Nanobody variants against an enoyl-CoA hydratase/isomerase family protein

The target was an enoyl-CoA hydratase/isomerase family protein from Pseudonocardiaceae.

Target sequence: MLDLEERDGVAVIHLHGRGHNRLDTQLLWRLAAAMEFVGPSRPVVLTGHRATFAIGAEVAPPGAGDLLAAQDTALRAVSGHPAPVIAAVNGDAIDTGFALAAAADFRLMERGLIGTVFSPRGAAPLSAAARELVHSAFVRCGVPTPSGALAFTAAEVESAGFVERPRRVAHLLDEAVRHARGIVRIPQQA

Starting nanobody, numbered sequentially along the chain: QVQLVESGGGLVQAGGSLRLSCAVSGRTPSNGAVGWFRQAPGKEREFVATIEWSFEITLYADSVKGRFTISRDTAKNMVFLQMNSLKIEDTALYYCAVLDLSRGGDVKNAADYDYWGQGTQVTVSS

Modelled complex:
Amino acid sequence: MLDLEERDGVAVIHLHGRGHNRLDTQLLWRLAAAMEFVGPSRPVVLTGHRATFAIGAEVAPPGAGDLLAAQDTALRAVSGHPAPVIAAVNGDAIDTGFALAAAADFRLMERGLIGTVFSPRGAAPLSAAARELVHSAFVRCGVPTPSGALAFTAAEVESAGFVERPRRVAHLLDEAVRHARGIVRIPQQA
Amino acid sequence: QVQLVESGGGLVQAGGSLRLSCAVSGRTPSNGAVGWFRQAPGKEREFVATIEWSFEITLYADSVKGRFTISRDTAKNMVFLQMNSLKIEDTALYYCAVLDLSRGGDVKNAADYDYWGQGTQVTVSS
Repeated sequence: MLDLEERDGVAVIHLHGRGHNRLDTQLLWRLAAAMEFVGPSRPVVLTGHRATFAIGAEVAPPGAGDLLAAQDTALRAVSGHPAPVIAAVNGDAIDTGFALAAAADFRLMERGLIGTVFSPRGAAPLSAAARELVHSAFVRCGVPTPSGALAFTAAEVESAGFVERPRRVAHLLDEAVRHARGIVRIPQQA
Repeated sequence: QVQLVESGGGLVQAGGSLRLSCAVSGRTPSNGAVGWFRQAPGKEREFVATIEWSFEITLYADSVKGRFTISRDTAKNMVFLQMNSLKIEDTALYYCAVLDLSRGGDVKNAADYDYWGQGTQVTVSS
């Protein structure tokens, strides 16, 4: 599920996915539709629910193709959005969730882990757009060729300059909205 | 060509409820938003609520959030505005409108909407 609200001219998208906020096919299609719905002129804040920003989804065959298509569509909608996009990373941002945070122009990270993880069934499948965003994010974190799954704490990626920390934890969303309003202009990533 | 017909307006006491309907004909909105706007005498037309057709993504004006609910029925090609806890300041002529999202535009900006209905009057008395 996905909820949209507006705060001071900024569209705030709350991700309320199933299974600890998994980015499944349905949620990704809803996110892509939401990015189009908010329009090219409106700044966006993306945030998750409870202890999770967003994590990768598991899919049984034959659904893998649909999941990968939905990932590409949603991630390109976020990374190509003409107005500022801020990721308010309230918690874990893993696999596709790491790619989603990387697709934003700016990241405020409150807590949790960000990166990739091993699972008993292997890594969550990543589309071409997701893999490119993850690779670019690892480069920005100083680890351009990780030998396997790798996740960071908020402090570690702050030290690398990939995220900033909110000044006060209870103000993550308010701070993200201020950044999105253009208090700090965020250049489009190359 | 898209034609819009609003209905369900009327006189209601403060605290009461009313349900507006918008029948969309001519062309089914597939990649569109259907919005409700209102205009009180002497004021500019203001945004009330909007709904994205395919996934039911909604957005509300702050003044109506929690009191009004927008919904749609794809089988009947209709959009509804359920108005609860009505206040005197909700008195206005209510319009529905369609925006083609494929062309972009601001779903809160009346000027970006392509097709408009004639409006239905809502009057809230004390």

However plausible, the structures and binding effects described here were only predicted, never measured.

1. The F55->Y/G104->Y substitutions compromised predicted affinity for the target. In the binder's CDR2 loop, Y55 lay against target W29, R30 and A33 as phenylalanine had, and kept the backbone hydrogen bond to R30. In CDR3, Y104 rested on target P40, which glycine had only grazed. Losing a flexible glycine may have cost more than this contact returned, but neither substitution was tested alone. The starting design remained the running best.

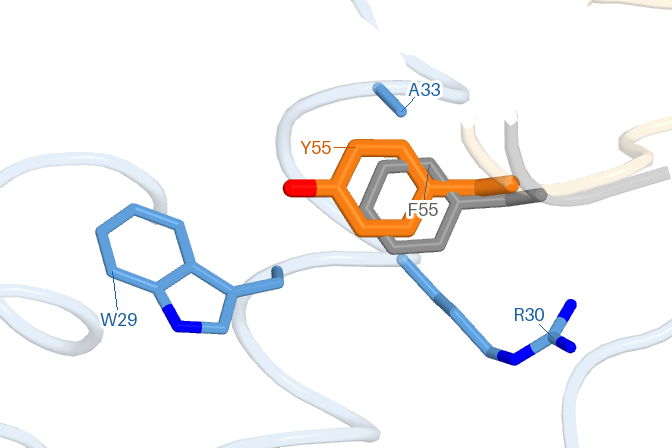
Close-up of F55->Y, with the old side chain in gray, the new one in orange, and target W29, R30 and A33 in blue. Each close-up shows one of several predicted models, with close polar atoms joined by dashes; the description keeps to bonds found in a majority of the models.

2. Under I51->M/F55->Y, the modelled interface became stronger. Binder M51, like the isoleucine before it, only brushed target F37, and Y55 again reproduced the contacts of phenylalanine, so the contacts did not explain the gain. Since Y55 had also appeared in the first variant, the accompanying substitutions evidently made the difference between the two. Both M51 and Y55 were carried forward.

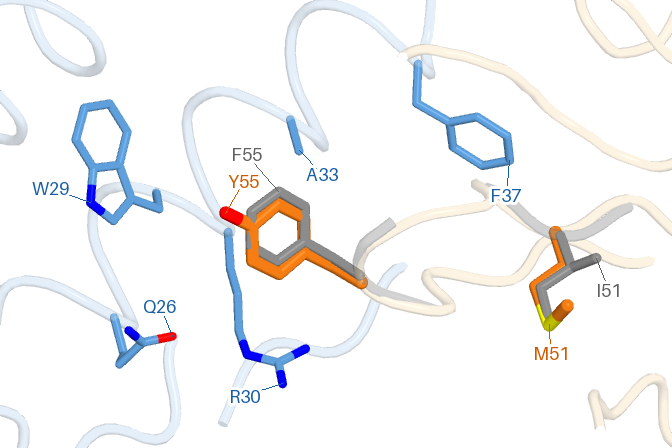
Close-up of I51->M/F55->Y with target Q26, W29, R30, A33 and F37.

3. In the predictions, I57->L appeared to compromise binding severely. Binder I57 in CDR2 had nestled against target L4, A33, A34 and F37. Leucine kept only A34 and F37, although binder L59 now reached F37 too. The two side chains are equal in size but branch at different carbons, suggesting that shape mattered in this background. The substitution was dropped.

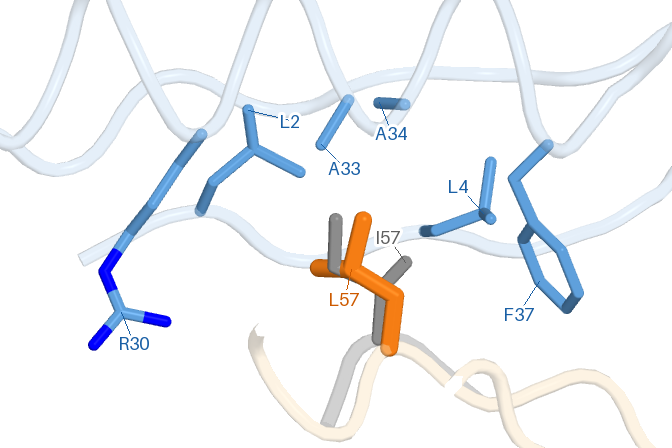
Close-up of I57->L among target L4, A33, A34 and F37.

4. The Y55->F/K108->L variant, built from the running best, was predicted to be neither a stronger nor a weaker binder. Restoring phenylalanine left the contacts at binder position 55 unchanged. In CDR3, L108 gave up lysine's salt bridge to target E6 but lay against both E6 and R42. The added packing may have offset the lost charge pair. The running best stayed as it was.

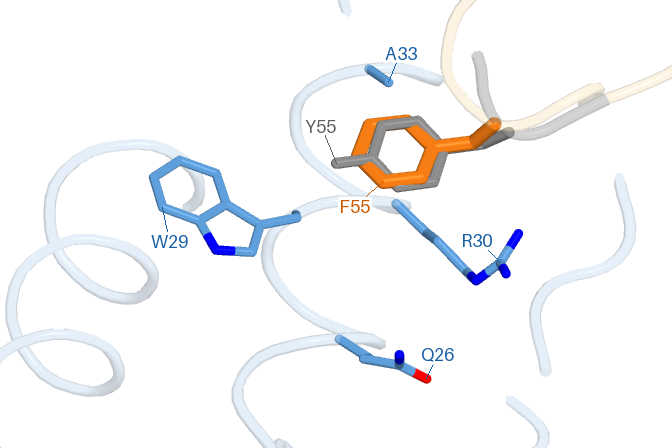
Close-up of Y55->F beside target Q26, W29, R30 and A33.

5. With the running best as the baseline, T50->W/Y55->I/K108->S sharply lowered predicted affinity. The variant could not be placed reliably on the target, so its contacts were unknown. Previously, binder T50 had touched target F37, Y55 had covered W29, R30 and A33, and K108 had paired with E6. Crowding by tryptophan, loss of the ring at 55 or loss of the charge could each have contributed. None was kept.

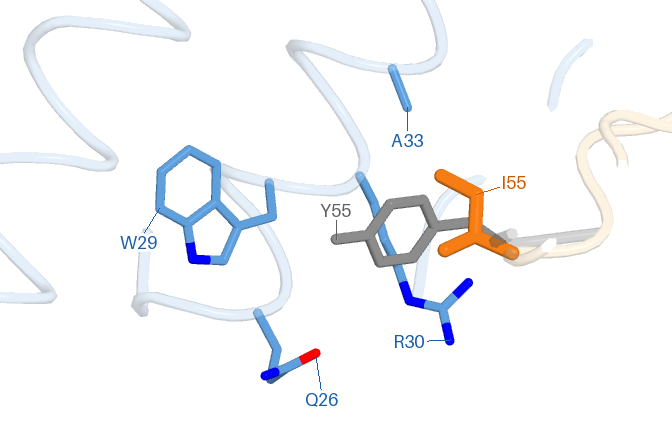
Close-up of Y55->I near target W29, R30 and A33, with the variant laid onto the earlier design's pose.

6. The change was N31->S/Y55->P, and the binder's expected hold on the target became far looser. No dependable bound arrangement emerged. Binder N31 in CDR1 had hydrogen-bonded to target E36, and the Y55 backbone to target R30. Proline restricts the backbone and lacks an amide hydrogen, so it may have disturbed CDR2, though its effect was not isolated. The pair was discarded.

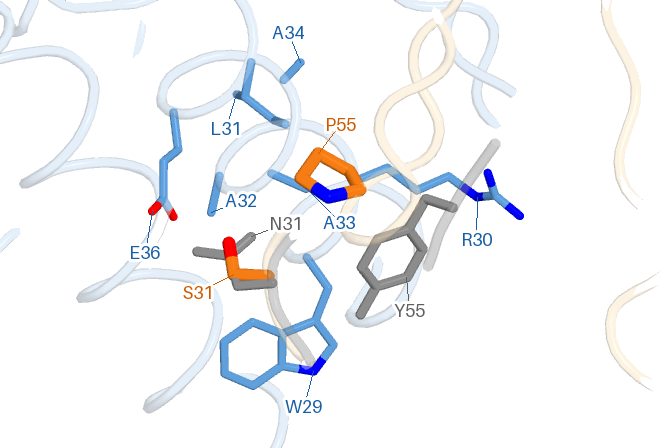
Close-up of N31->S/Y55->P near target W29, R30, A33 and E36, with the variant superimposed on the earlier design's pose.

7. The G32->F substitution boosted computed affinity for the target. Neither glycine nor phenylalanine at this CDR1 position made a lasting target contact, so direct packing did not account for the result. The larger, less flexible residue may have steadied the loop or filled space within the binder. F32 joined the running best.

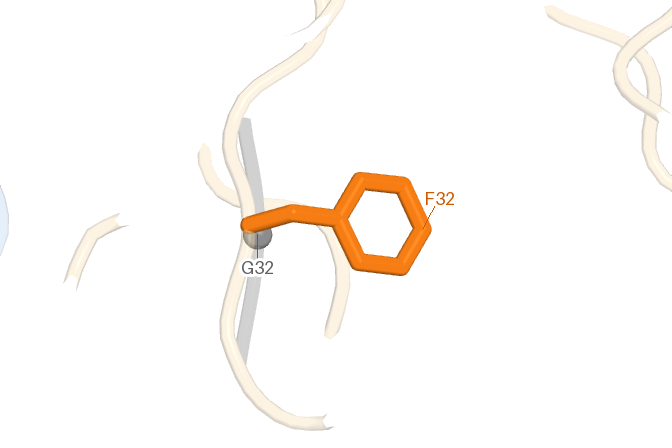
Close-up of G32->F, with no target residue near enough to be drawn.

8. Under E52->H, the predicted interface became weaker. Binder E52 in CDR2 had leaned on target F37, and histidine kept that contact while adding target A33. Touching more of the target thus brought no benefit. Glutamate's charge or flexibility may have suited the site better, but the contacts gave no clear reason. E52 was retained.

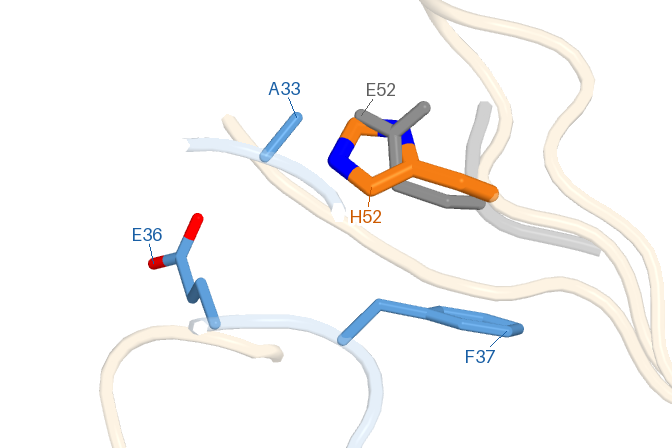
Close-up of E52->H with target A33, E36 and F37.

9. As modelled, E52->H/I57->L appeared to compromise binding greatly. Binder H52 touched only target F37, as glutamate had. L57 held on to target A33, A34 and F37 but lost L4, while binder L59 gained F37. Each substitution had been unfavorable alone, and combining them rescued neither. The running best was unchanged.

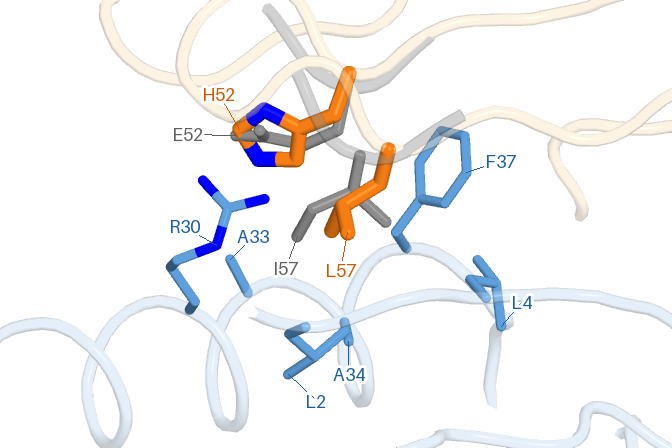
Close-up of E52->H/I57->L among target L4, A33, A34 and F37.

10. The N31->S/I57->L variant was built from the running best and was predicted to bind about as well. Binder S31 preserved the hydrogen bond to target E36. L57 again lost target L4 while keeping A33, A34 and F37, and binder L59 again reached F37. Losing the L4 contact was therefore not always costly. The effect of leucine seemed to depend on the rest of the binder, in a way the contacts did not reveal. Neither substitution was adopted here.

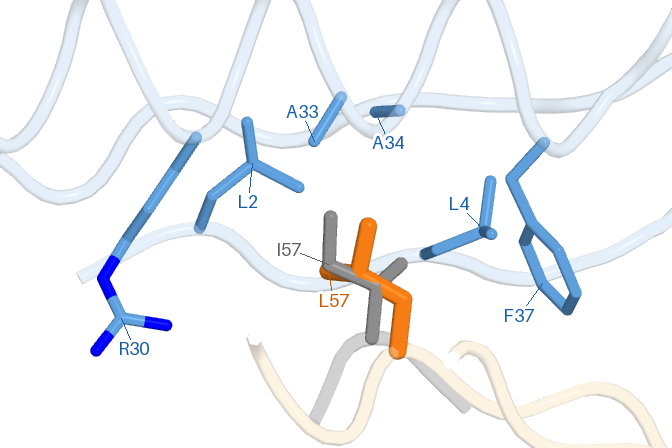
Close-up of I57->L with target L4, A33, A34 and F37.

11. Relative to the running best, N31->S/R103->K/V107->P raised predicted affinity. Binder S31 kept the hydrogen bond to target E36, and K103 in CDR3, like arginine, made no persistent target contact. P107 retained valine's contact with target F37 and added V38, while binder L59 also settled against F37. Proline may have stiffened CDR3 and extended the nonpolar contact, but the gain could not be assigned to one substitution. All three were carried forward.

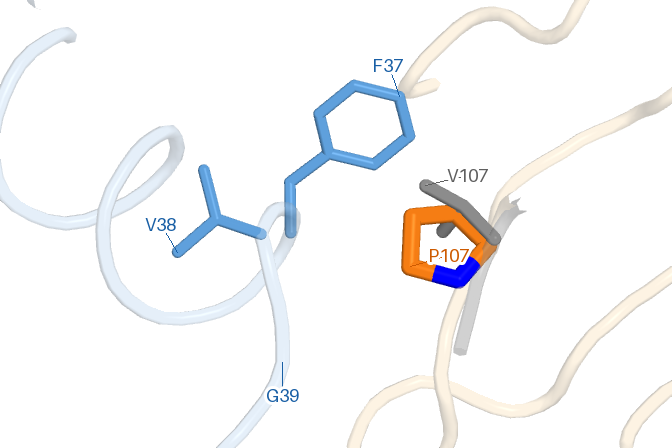
Close-up of V107->P beside target F37, V38 and G39.

12. The change was Y55->V, and the modelled hold on the target became looser. Valine still touched target R30 and kept the backbone hydrogen bond to it, but no longer reached W29 or A33. A short, branched side chain apparently could not span this stretch of helix as an aromatic ring did. Y55 stayed.

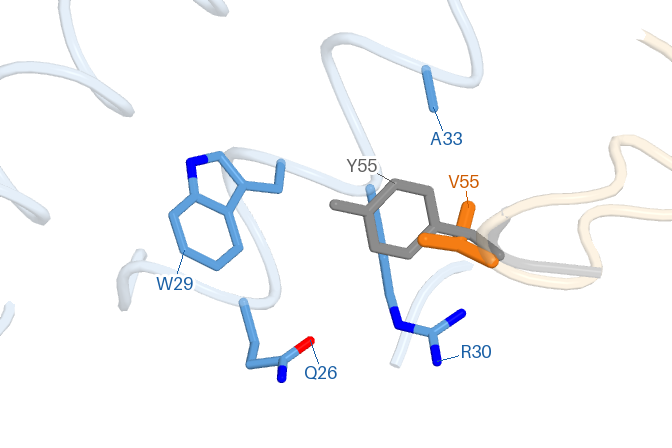
Close-up of Y55->V with target Q26, W29, R30 and A33.

13. The P107->R substitution severely compromised predicted affinity. Binder P107 had sat against target F37 and V38, whereas the arginine variant had no trustworthy placement on the target. A long, charged side chain was probably a poor match for a nonpolar patch that had accepted compact valine and proline. P107 was retained.

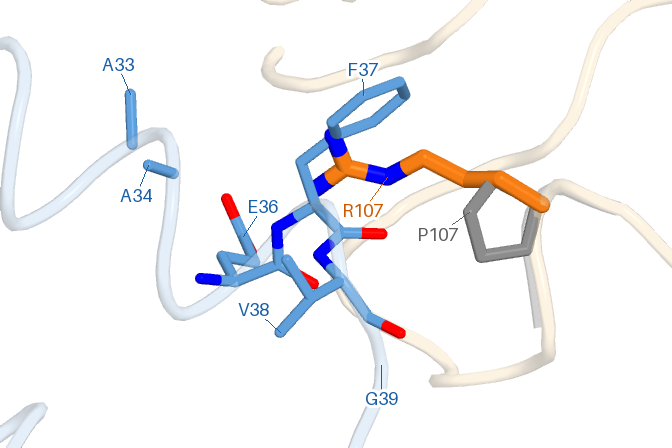
Close-up of P107->R near target E36, F37 and V38, with the variant laid onto the earlier design's pose.

14. Under T50->L, the computed interface became much weaker. Binder T50 in CDR2 had rested against target F37, and with leucine the complex was too uncertain for contacts to be read. Together with the earlier variant containing W50, this suggested little room for a larger side chain, or a need for threonine's hydroxyl or branching. T50 stayed.

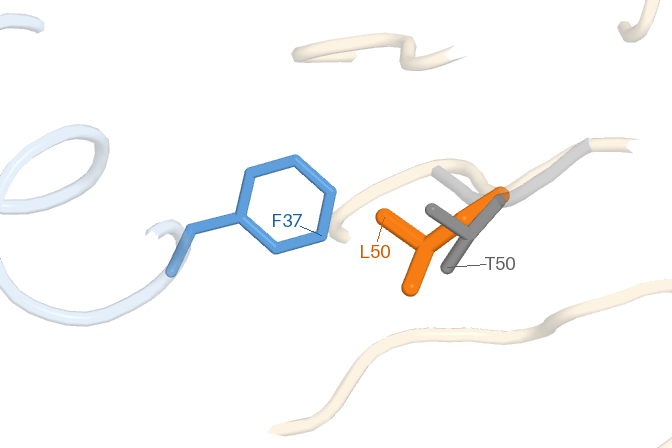
Close-up of T50->L beside target F37, with the variant superimposed on the earlier design's pose.

15. In the predictions, Y55->A appeared to compromise binding. Like valine, alanine kept both the contact and the backbone hydrogen bond with target R30 while losing W29 and A33. The matching results suggested that the backbone bond did not require a large side chain, whereas the ring supplied useful packing along the helix. The running best kept Y55.

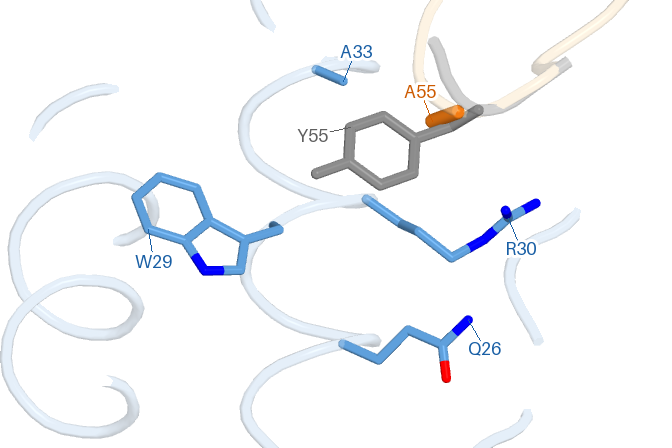
Close-up of Y55->A with target Q26, W29, R30 and A33.

16. The M51->I/E52->S/K108->L variant, built from the running best, was predicted to be the far weaker binder. Binder I51 still only skimmed target F37, and S52 still lay against it. L108 again traded the salt bridge with target E6 for packing against E6 and R42. Elsewhere, binder S31 lost its hydrogen bond to target E36, hinting at a wider shift. L108 had been tolerated in an earlier pair, so the missing salt bridge seemed an incomplete explanation. All three were dropped.

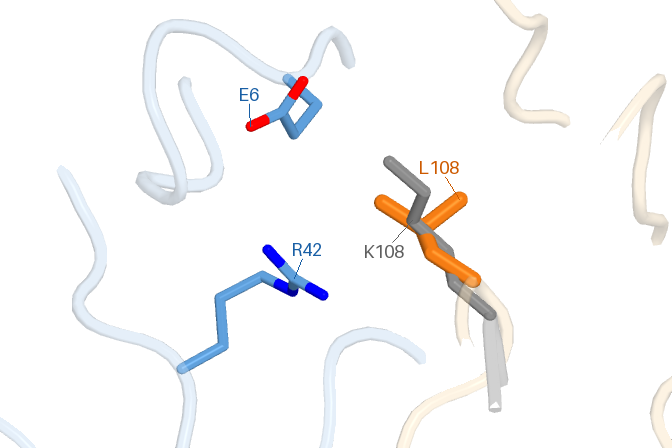
Close-up of K108->L with target E6 and R42.

17. With the running best as the baseline, S31->K/T58->V/L59->V greatly lowered expected affinity. Binder K31 formed a salt bridge with target E36 in place of the hydrogen bond. In CDR2, V58 still grazed target L4 but no longer F37, and V59 kept L4 while exchanging E5 and F37 for E6. Reduced packing around F37 may have outweighed the new charge pair, though the substitutions were not separated. None was kept.

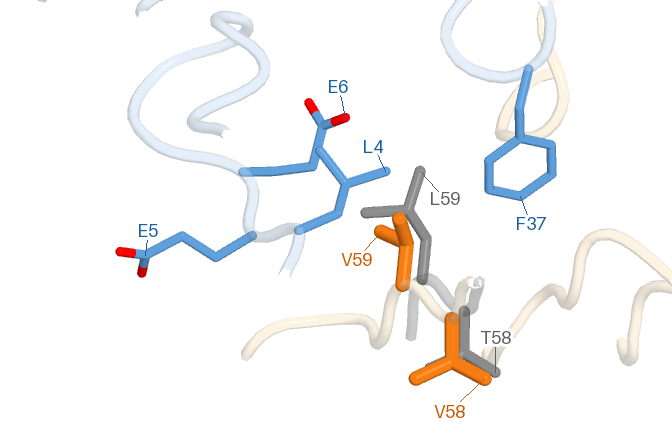
Close-up of T58->V/L59->V among target L4, E5, E6 and F37.

The best design overall was variant 11, which carried N31->S/G32->F/I51->M/F55->Y/R103->K/V107->P. It was predicted to bind far better than the starting nanobody, with a confidently modelled interface.

Final sequence: QVQLVESGGGLVQAGGSLRLSCAVSGRTPSSFAVGWFRQAPGKEREFVATMEWSYEITLYADSVKGRFTISRDTAKNMVFLQMNSLKIEDTALYYCAVLDLSKGGDPKNAADYDYWGQGTQVTVSS

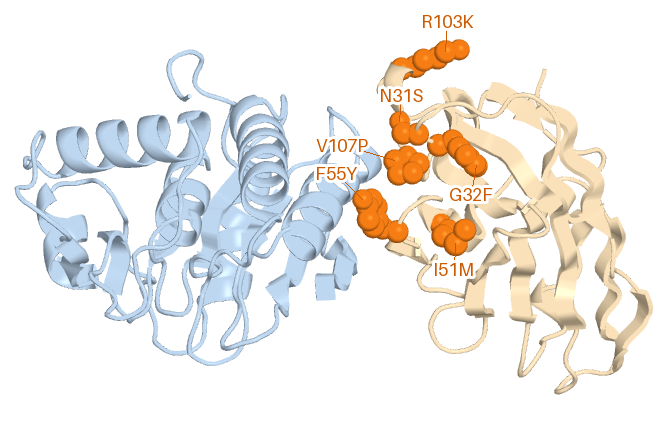
The whole final complex, with the target in pale blue, the binder in pale orange, and side chains that differ from the start as orange spheres.

The predictions favored a binder that surrounded target F37, here with its own A33, T50, E52, I57, L59, L101 and P107. They preferred threonine at 50, glutamate at 52 and a compact nonpolar residue at 107. Isoleucine was the safer choice at 57, where leucine was tolerated in only one combination. Binder position 55 did best with an aromatic ring across target W29, R30 and A33. Around this core, the favored design had a hydrogen bond from binder S31 to target E36, and salt bridges from binder D106 and K108 to target R42 and E6, respectively, although the K108 bridge appeared replaceable in one variant. Phenylalanine at binder position 32 helped without any steady target contact.

The predictions disfavored larger hydrophobic residues at binder position 50, histidine at 52, small side chains at 55 and arginine at 107. An added contact or salt bridge did not guarantee a gain, and preserving the close fit around target F37 appeared to matter more.